A minibinder against a Dopa 4,5-dioxygenase family protein

The binder covered a surface where a long, arginine-rich loop runs beside polar and histidine side chains presented by beta strands. This surface belongs to the target, a bacterial protein of the Dopa 4,5-dioxygenase family.

Target sequence: MTIENYHAHIYYDDANRHIAEALREEIEQRFVMRMGRWREKPVGPHPQAMFQVAFENDVFARIVPWLLINRRGLDILIHPNTGSSLGDHTDHAIWLGNKLRLRLDELDNAS

The starting design was a helical minibinder of 91 residues: MSKMTEEERELVEALREIVKKQEGLSERQREVLLRLLEEKDGKKAIRKVFSAINDAIFDGIKEAIKEEYGGTPAEKLFLRIAEEYDKEFSH

Predicted complex (target, then binder):
């Protein structure tokens, strides 16, 4: 099992979307990554609005500690991509802030 | 020199025309998207646009592509890039 890259999912709601906007802009300025679009409604396993950041293994040691300190109260899921989607969202997941209840049955529907 | 295929050039031009008139965009958003489409690498330009918008705007652009460029190489490329993009960010 190898880690191909990582995703970070930054969750928000209507009350704190402006915080997510500021955080997204800082991430884009500071790191080499691929930014996903705003997902204003739940998609796949994600139970609320979020945006995601895809980043390579050599960015992990910089971006993860930075997110930990600078998340401004937003909840963040960080997971590897190993080819085992269920495992990546459960056993291999890192949660910054509150652990949200993922819609794990939606992983099969997303494939 | 950037290596842009004819399909990529056609899609970038189509997206510029759609963005110029697309409803639901603020003038600032429109300016940002048009600037992103100045990127010399066509696929990279299109992916940057996909990242800068939300699902509602994406759906509107997809509908405009279907209505105005349906059955063309530009539409085929749009759908292929969108599918690749969605696979990268689906989980």
């Amino acid at each position: 099992m190898t880690i191909e890259n990582y995703h970070a999912h930054i969750y928000y709601d209507d009350a704190n979307r402006h915080i997510a906007e500021a955080l997204r802009e800082e991430i884009e300025q500071r790191f080499v990554m691929r930014m996903g679009r705003w997902r204003e409604k739940p998609v796949g396993p994600h139970p609320q609005a979020m945006f995601q950041v895809a980043f390579e293994n050599d960015v992990f040691a910089r971006i993860v500690p930075w997110l930990l300190i600078n998340r401004r109260g937003l909840d963040i899921l960080i997971h590897p991509n190993t080819g085992s989607s269920l495992g990546d969202h459960t056993d291999h997941a890192i949660w910054l802030g509150n652990k949200l209840r993922l819609r794990l049955d939606e992983l099969d529907n997303a494939s | 020199m950037s290596k842009m295929t004819e399909e990529e050039r056609e899609l970038v031009e189509a997206l510029r025309e759609i963005v110029k008139k697309q409803e639901g965009l603020s003038e600032r958003q429109r300016e940002v998207l048009l600037r992103l489409l100045e990127e010399k690498d066509g696929k990279k330009a299109i992916r940057k646009v996909f990242s800068a918008i939300n699902d509602a705007i994406f759906d509107g652009i997809k509908e405009a592509i279907k209505e105005e460029y349906g059955g063309t190489p530009a539409e085929k490329l749009f759908l292929r890039i969108a599918e690749e993009y969605d696979k990268e960010f689906s989980h």

All structures and binding outcomes here were computed, and none has been checked by experiment. Each round made replacements in the parent, the best design up to that point.

Round 1 changed binder Ser51 to Leu and Ala52 to Gln, and predicted binding was reduced. Ser51 had hydrogen bonded to the backbone of target Met35 and, through its own backbone, to target Arg24, while Ala52 had no lasting contact. The variant could not be placed reliably. Losing the serine hydroxyl is a plausible cause, although the two replacements were not separated.

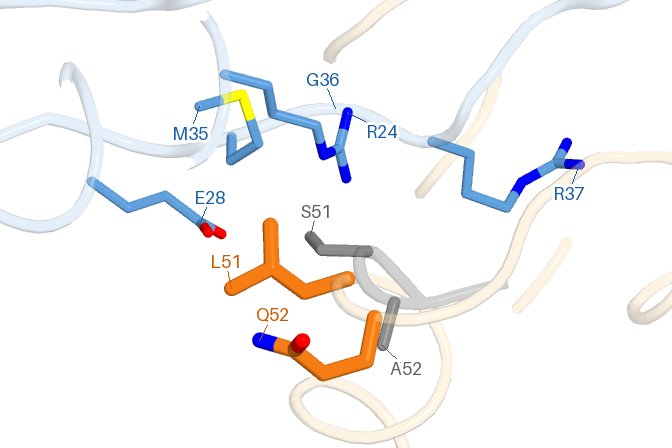
Ser51 to Leu and Ala52 to Gln near target Arg24 and Met35, with old side chains gray, new ones orange and target residues blue. The close-ups each come from a single predicted structure, whose polar contacts are dashed; the text goes by what most predictions agree on, which may be fewer bonds.

In round 2, Ile53 to Ala with Phe58 to Tyr was predicted to boost binding, and the variant became the parent. Binder residue 53 kept its backbone hydrogen bond with target Trp38, and the ring at 58 still lay against target Arg37. These unchanged contacts do not explain the gain.

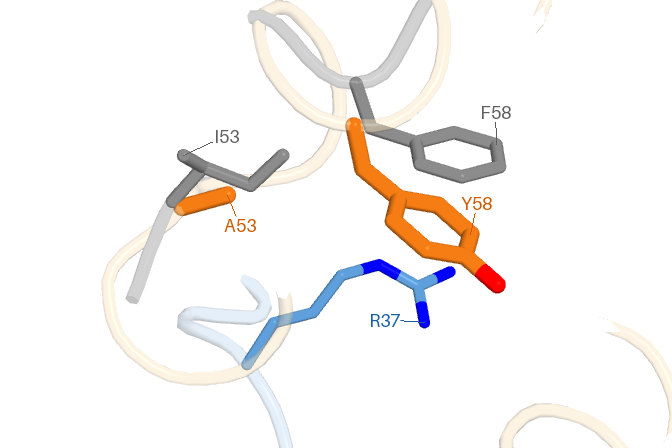
Ile53 to Ala and Phe58 to Tyr, with target Arg37.

Round 3 combined Asn54 to Asp with His91 to Arg and was computed to be unfavorable. Asn54 had rested against target Glu40, where aspartate now put two negative charges together. At the binder's C-terminus, Arg91 gave up the histidine's packing with target His89 and Leu107, instead touching Asn81 and forming a salt bridge with Glu4. Binder Ala53 also lost its bond to Trp38. Either repulsion or the shifted terminus could have outweighed the new salt bridge.

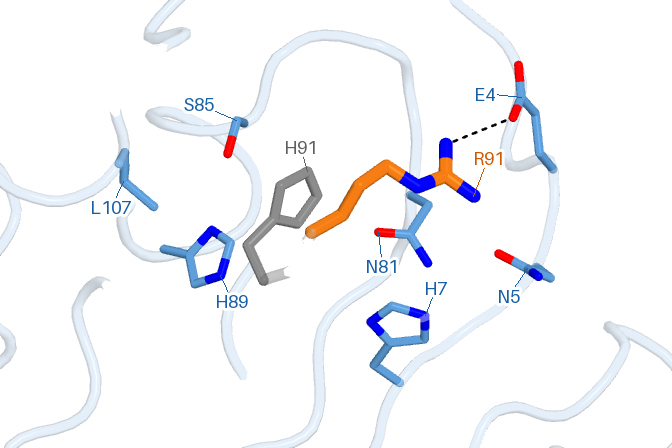
His91 to Arg among target Glu4, Asn81, His89 and Leu107.

Tyr58 to Glu and Phe89 to Ile, in round 4, greatly reduced predicted binding. Tyr58 had leaned on target Arg37, and Phe89 had covered a patch formed by target Arg34, Met35, Gly36, Gln52 and Ala54. No dependable complex emerged. Branched isoleucine may cover that patch less well than a flat ring, but both aromatics were removed at once.

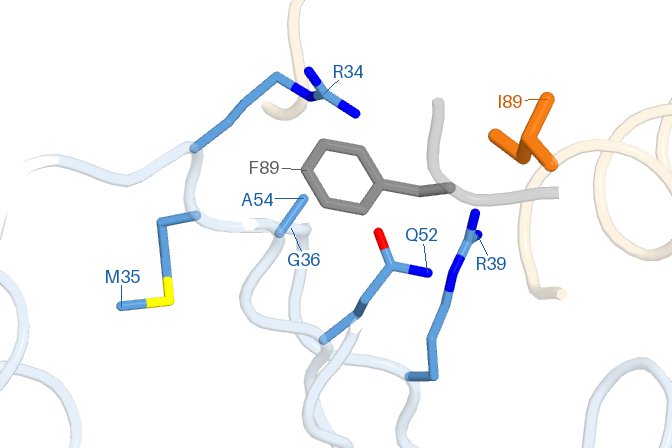
Phe89 to Ile beside target Arg34, Met35, Gly36, Gln52 and Ala54.

Round 5 made the single replacement Asn54 to Thr, giving what was expected to be a weaker binder. Threonine still touched target Glu40 and also reached Trp38, while the backbone of binder Phe89 gained a hydrogen bond to target Gln52. Added contacts do not account for a loss, so perhaps a beta-branched residue suited this binder loop poorly.

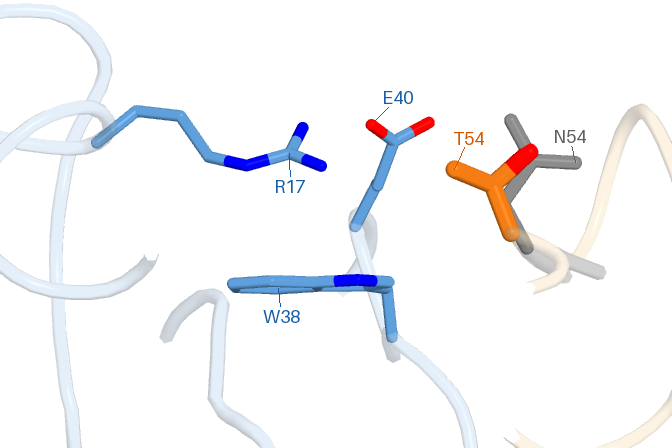
Asn54 to Thr near target Arg17, Trp38 and Glu40.

With His91 to Tyr in round 6, predicted binding was improved, and the replacement was carried forward. Histidine had lain against target His89 and Leu107. Tyrosine kept Leu107 and a backbone hydrogen bond to target His46, and spread onto Val43, Gly44 and Pro45. The backbones of binder Phe89 and Ser90 also gained hydrogen bonds to target Arg39. The larger ring probably suited this fairly nonpolar stretch of loop and helped seat the binder's tail.

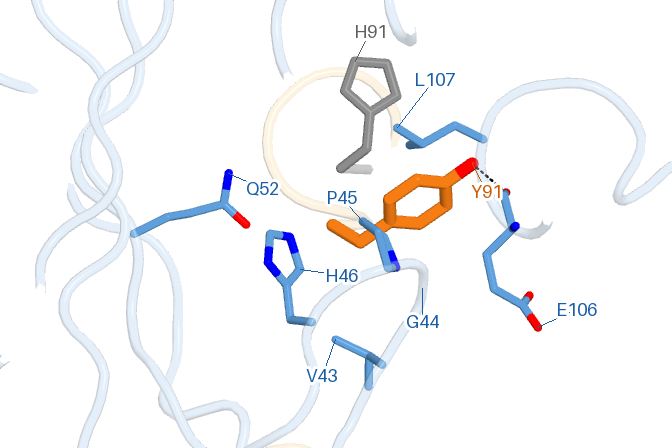
His91 to Tyr with target Val43, Gly44, Pro45, His46 and Leu107.

Round 7, Asp55 to Gln with Tyr85 to Gln, was predicted to diminish binding sharply. Asp55 had formed salt bridges with target Arg37 and Arg39, and Tyr85 had packed against Arg37 while hydrogen bonding to its backbone. Glutamine offers neither the charge nor the ring, which may be why the variant's position on the target was uncertain.

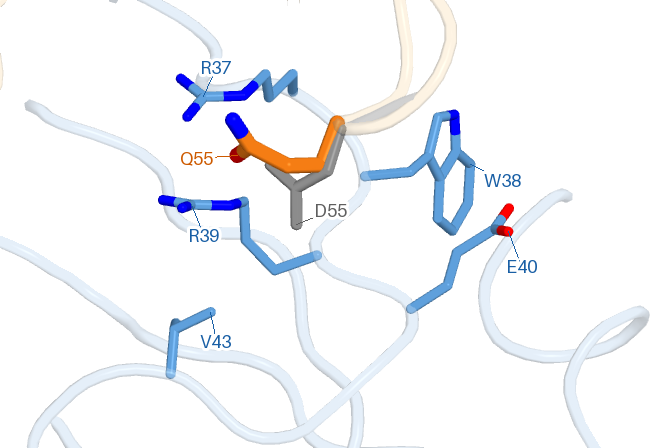
Asp55 to Gln, overlaid on the parent's pose, near target Arg37 and Arg39.

Round 8 changed Asp55 to Gly and Asp86 to Ile, a pair computed to be highly unfavorable. Again there was no trustworthy bound structure. Asp86 had only grazed target Arg37, so the missing Asp55 salt bridges are the likelier cause, though glycine could also have loosened the binder's fourth helix.

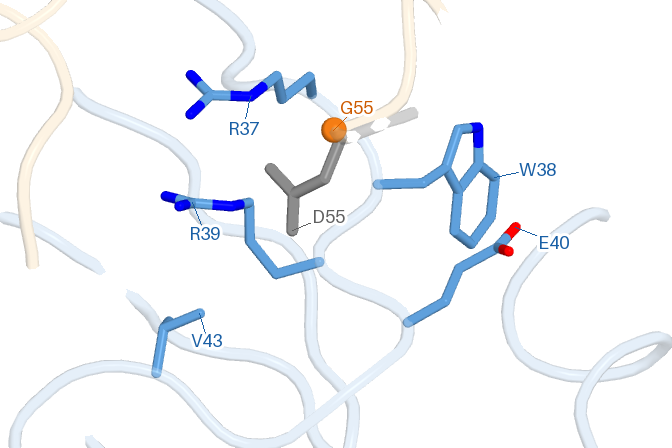
Asp55 to Gly, overlaid on the parent's pose, with target Arg37, Trp38 and Arg39.

Arg47 to Phe and Ser90 to Arg, in round 9, were computed to be favorable and gave the next parent. Binder position 47 had no persistent contact before or after, and position 90 kept its backbone bond to target Arg39. The difference appeared at binder Glu88, whose side chain now packed against target His7 and hydrogen bonded to it. The benefit may have been indirect and cannot be assigned to either replacement.

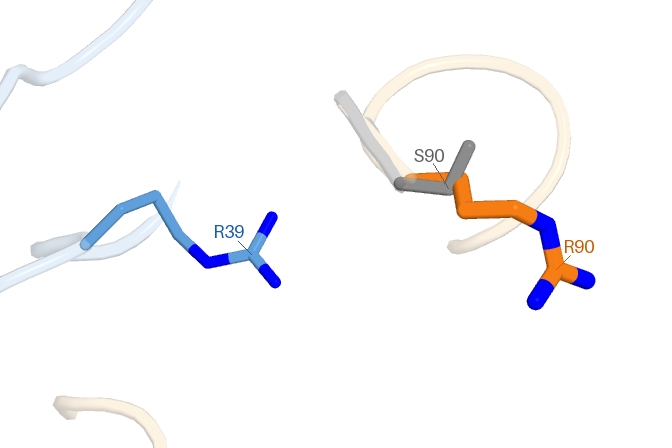
Ser90 to Arg beside target Arg39.

Round 10 paired Ile46 to Val with Asn54 to Thr, and predicted binding was much reduced. Neither residue at binder position 46 engaged the target steadily, and Thr54 again touched target Trp38 as well as Glu40. Despite some new contacts, including binder Phe47 against target Arg34, the Glu88 side chain left target His7 and Phe89 lost its bond to target Arg39. Those losses in the tail may have mattered more.

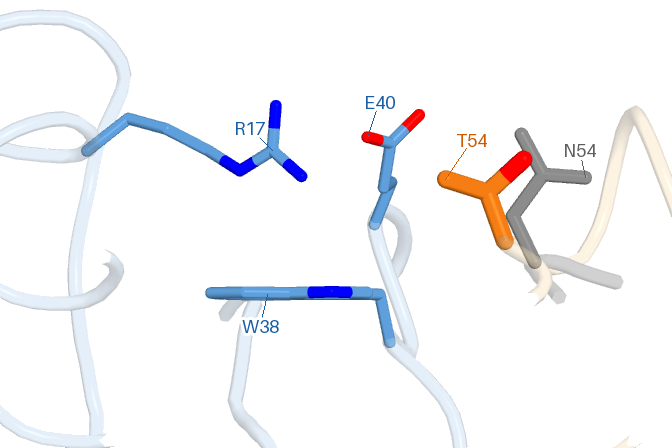
Asn54 to Thr with target Trp38 and Glu40.

The round 11 variant, Ala53 to Ser with Asp86 to Glu, was expected to be a weaker binder. Serine preserved the backbone bond with target Trp38, while Glu86 lacked the aspartate's faint contact with target Arg37. The same Glu88 and Phe89 contacts disappeared as in round 10, again suggesting a less well seated tail.

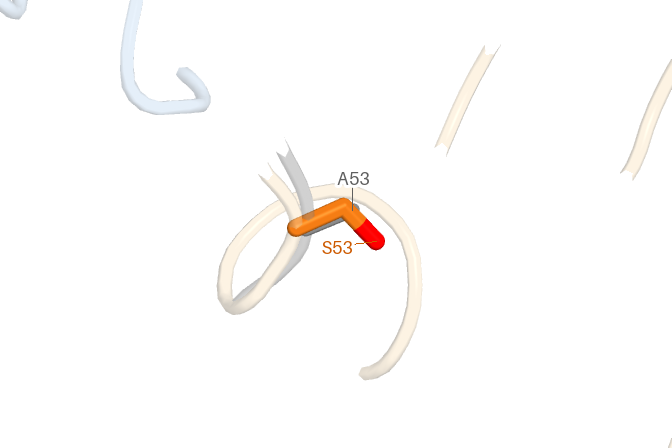
Ala53 to Ser, with no target residue near enough to be drawn.

In round 12, Phe89 to Asp alone was predicted to diminish binding severely. Aspartate formed salt bridges with target Arg37 and Arg39 but abandoned the patch the ring had covered. Binder Arg90 lost its hydrogen bond to target Arg39, and Tyr91 lost those to target His46 and Glu106. Even among arginines, charge pairing apparently could not substitute for the ring's packing.

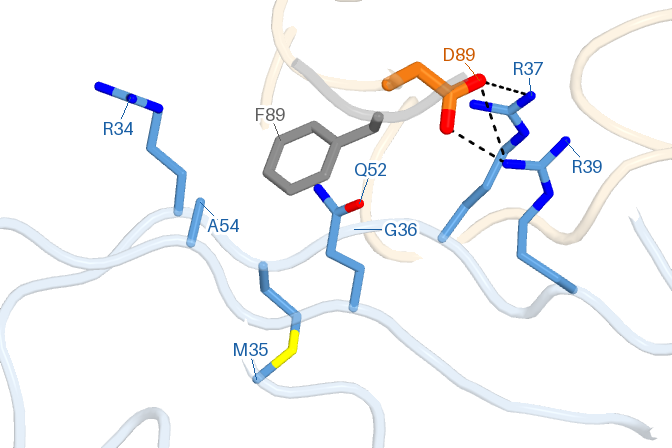
Phe89 to Asp among target Arg34, Gly36, Arg37, Arg39 and Gln52.

Round 13 brought Tyr85 to Lys and Asp86 to Tyr, for what was expected to be a far weaker binder. The parent's Tyr85 had hydrogen bonded to the backbone of target Arg37, which Asp86 only brushed. The variant had no reliable placement. Lysine removed the phenol and put positive charge near target arginines, a reasonable explanation, though added bulk at 86 may have contributed.

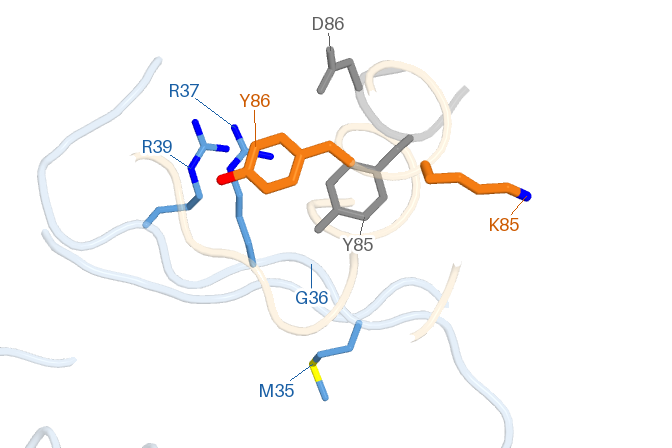
Tyr85 to Lys and Asp86 to Tyr, overlaid on the parent's pose, near target Met35, Arg37 and Arg39.

Glu88 to Asp with Tyr91 to Asp reduced predicted binding in round 14. The shorter Asp88 kept the salt bridge with target Arg34 but lost the side-chain hydrogen bonds to Asn5 and His7. Asp91 left target Val43, Gly44 and Pro45 for Leu107 and Asp108, making new hydrogen bonds but approaching a like charge. Shorter reach, lost ring packing and repulsion could each have played a part.

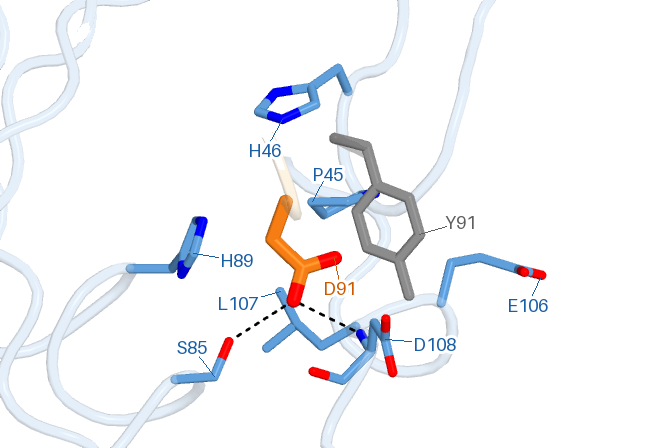
Tyr91 to Asp with target Pro45, His46, Leu107 and Asp108.

Round 15 applied Asn54 to Thr alone to the current parent and was computed to be strongly unfavorable. Contact with target Glu40 remained and the tail gained backbone hydrogen bonds, but the side chain of binder Glu88 lost target Asn5 and His7. A change in this loop thus seemed to affect another part of the interface, and threonine could by itself account for round 10.

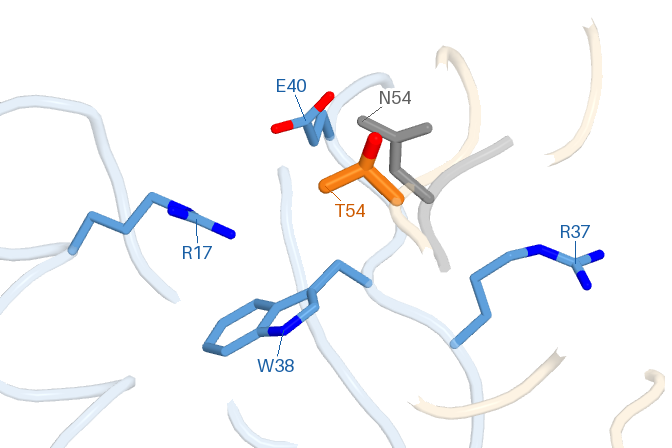
Asn54 to Thr beside target Arg37, Trp38 and Glu40.

In round 16, Ala53 to Ile and Tyr91 to Arg were predicted to diminish binding greatly. Ala53 had paired with the backbone of target Trp38 and Tyr91 had covered target Val43 to Pro45, but the variant yielded no credible complex. Since Ile53 had made that backbone bond in the starting design, suspicion falls more on Arg91, without proof.

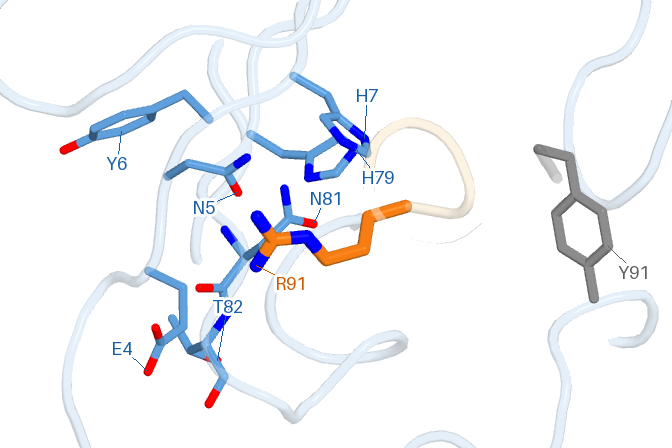
Tyr91 to Arg, overlaid on the parent's pose, near target Glu4, His7 and Asn81.

The best design was that of round 9, carrying Arg47 to Phe, Ile53 to Ala, Phe58 to Tyr, Ser90 to Arg and His91 to Tyr. Its interface was modelled with confidence, and predicted binding was greatly improved over the start.

Final sequence: MSKMTEEERELVEALREIVKKQEGLSERQREVLLRLLEEKDGKKAIFKVFSAANDAIYDGIKEAIKEEYGGTPAEKLFLRIAEEYDKEFRY

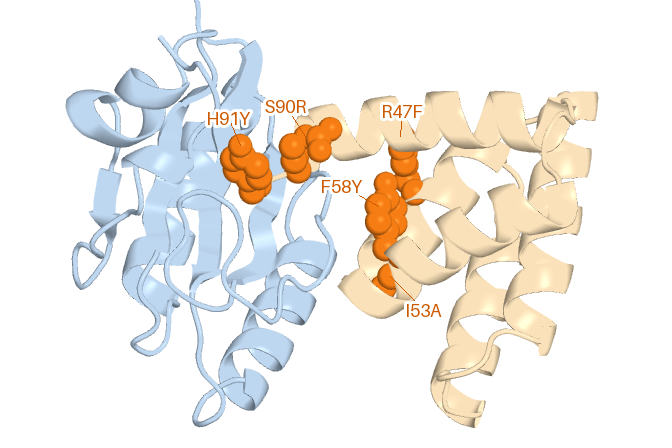
The final complex, with the target pale blue, the binder pale orange and side chains that differ from the start as orange spheres.

The predictions favored a binder that met the target's long loop with both rings and acids. The rings were Phe89 on the patch around target Gly36, Tyr91 on target Val43 to Pro45, and Tyr58 and Tyr85 at target Arg37. The acids were Asp55, bridging target Arg37 and Arg39, and Glu88, long enough to reach target Asn5 and His7 while pairing with Arg34. The preferred design also had Ser51 at target Met35, Ala53 bonded through its backbone to Trp38, and neutral Asn54 beside Glu40. Single replacements argued most clearly for tyrosine over histidine at 91, and against threonine at 54 and aspartate at 89. Paired replacements suggested, less directly, avoiding an acid at 54, a charged residue at 91, and the loss of Ser51, Asp55 or Tyr85.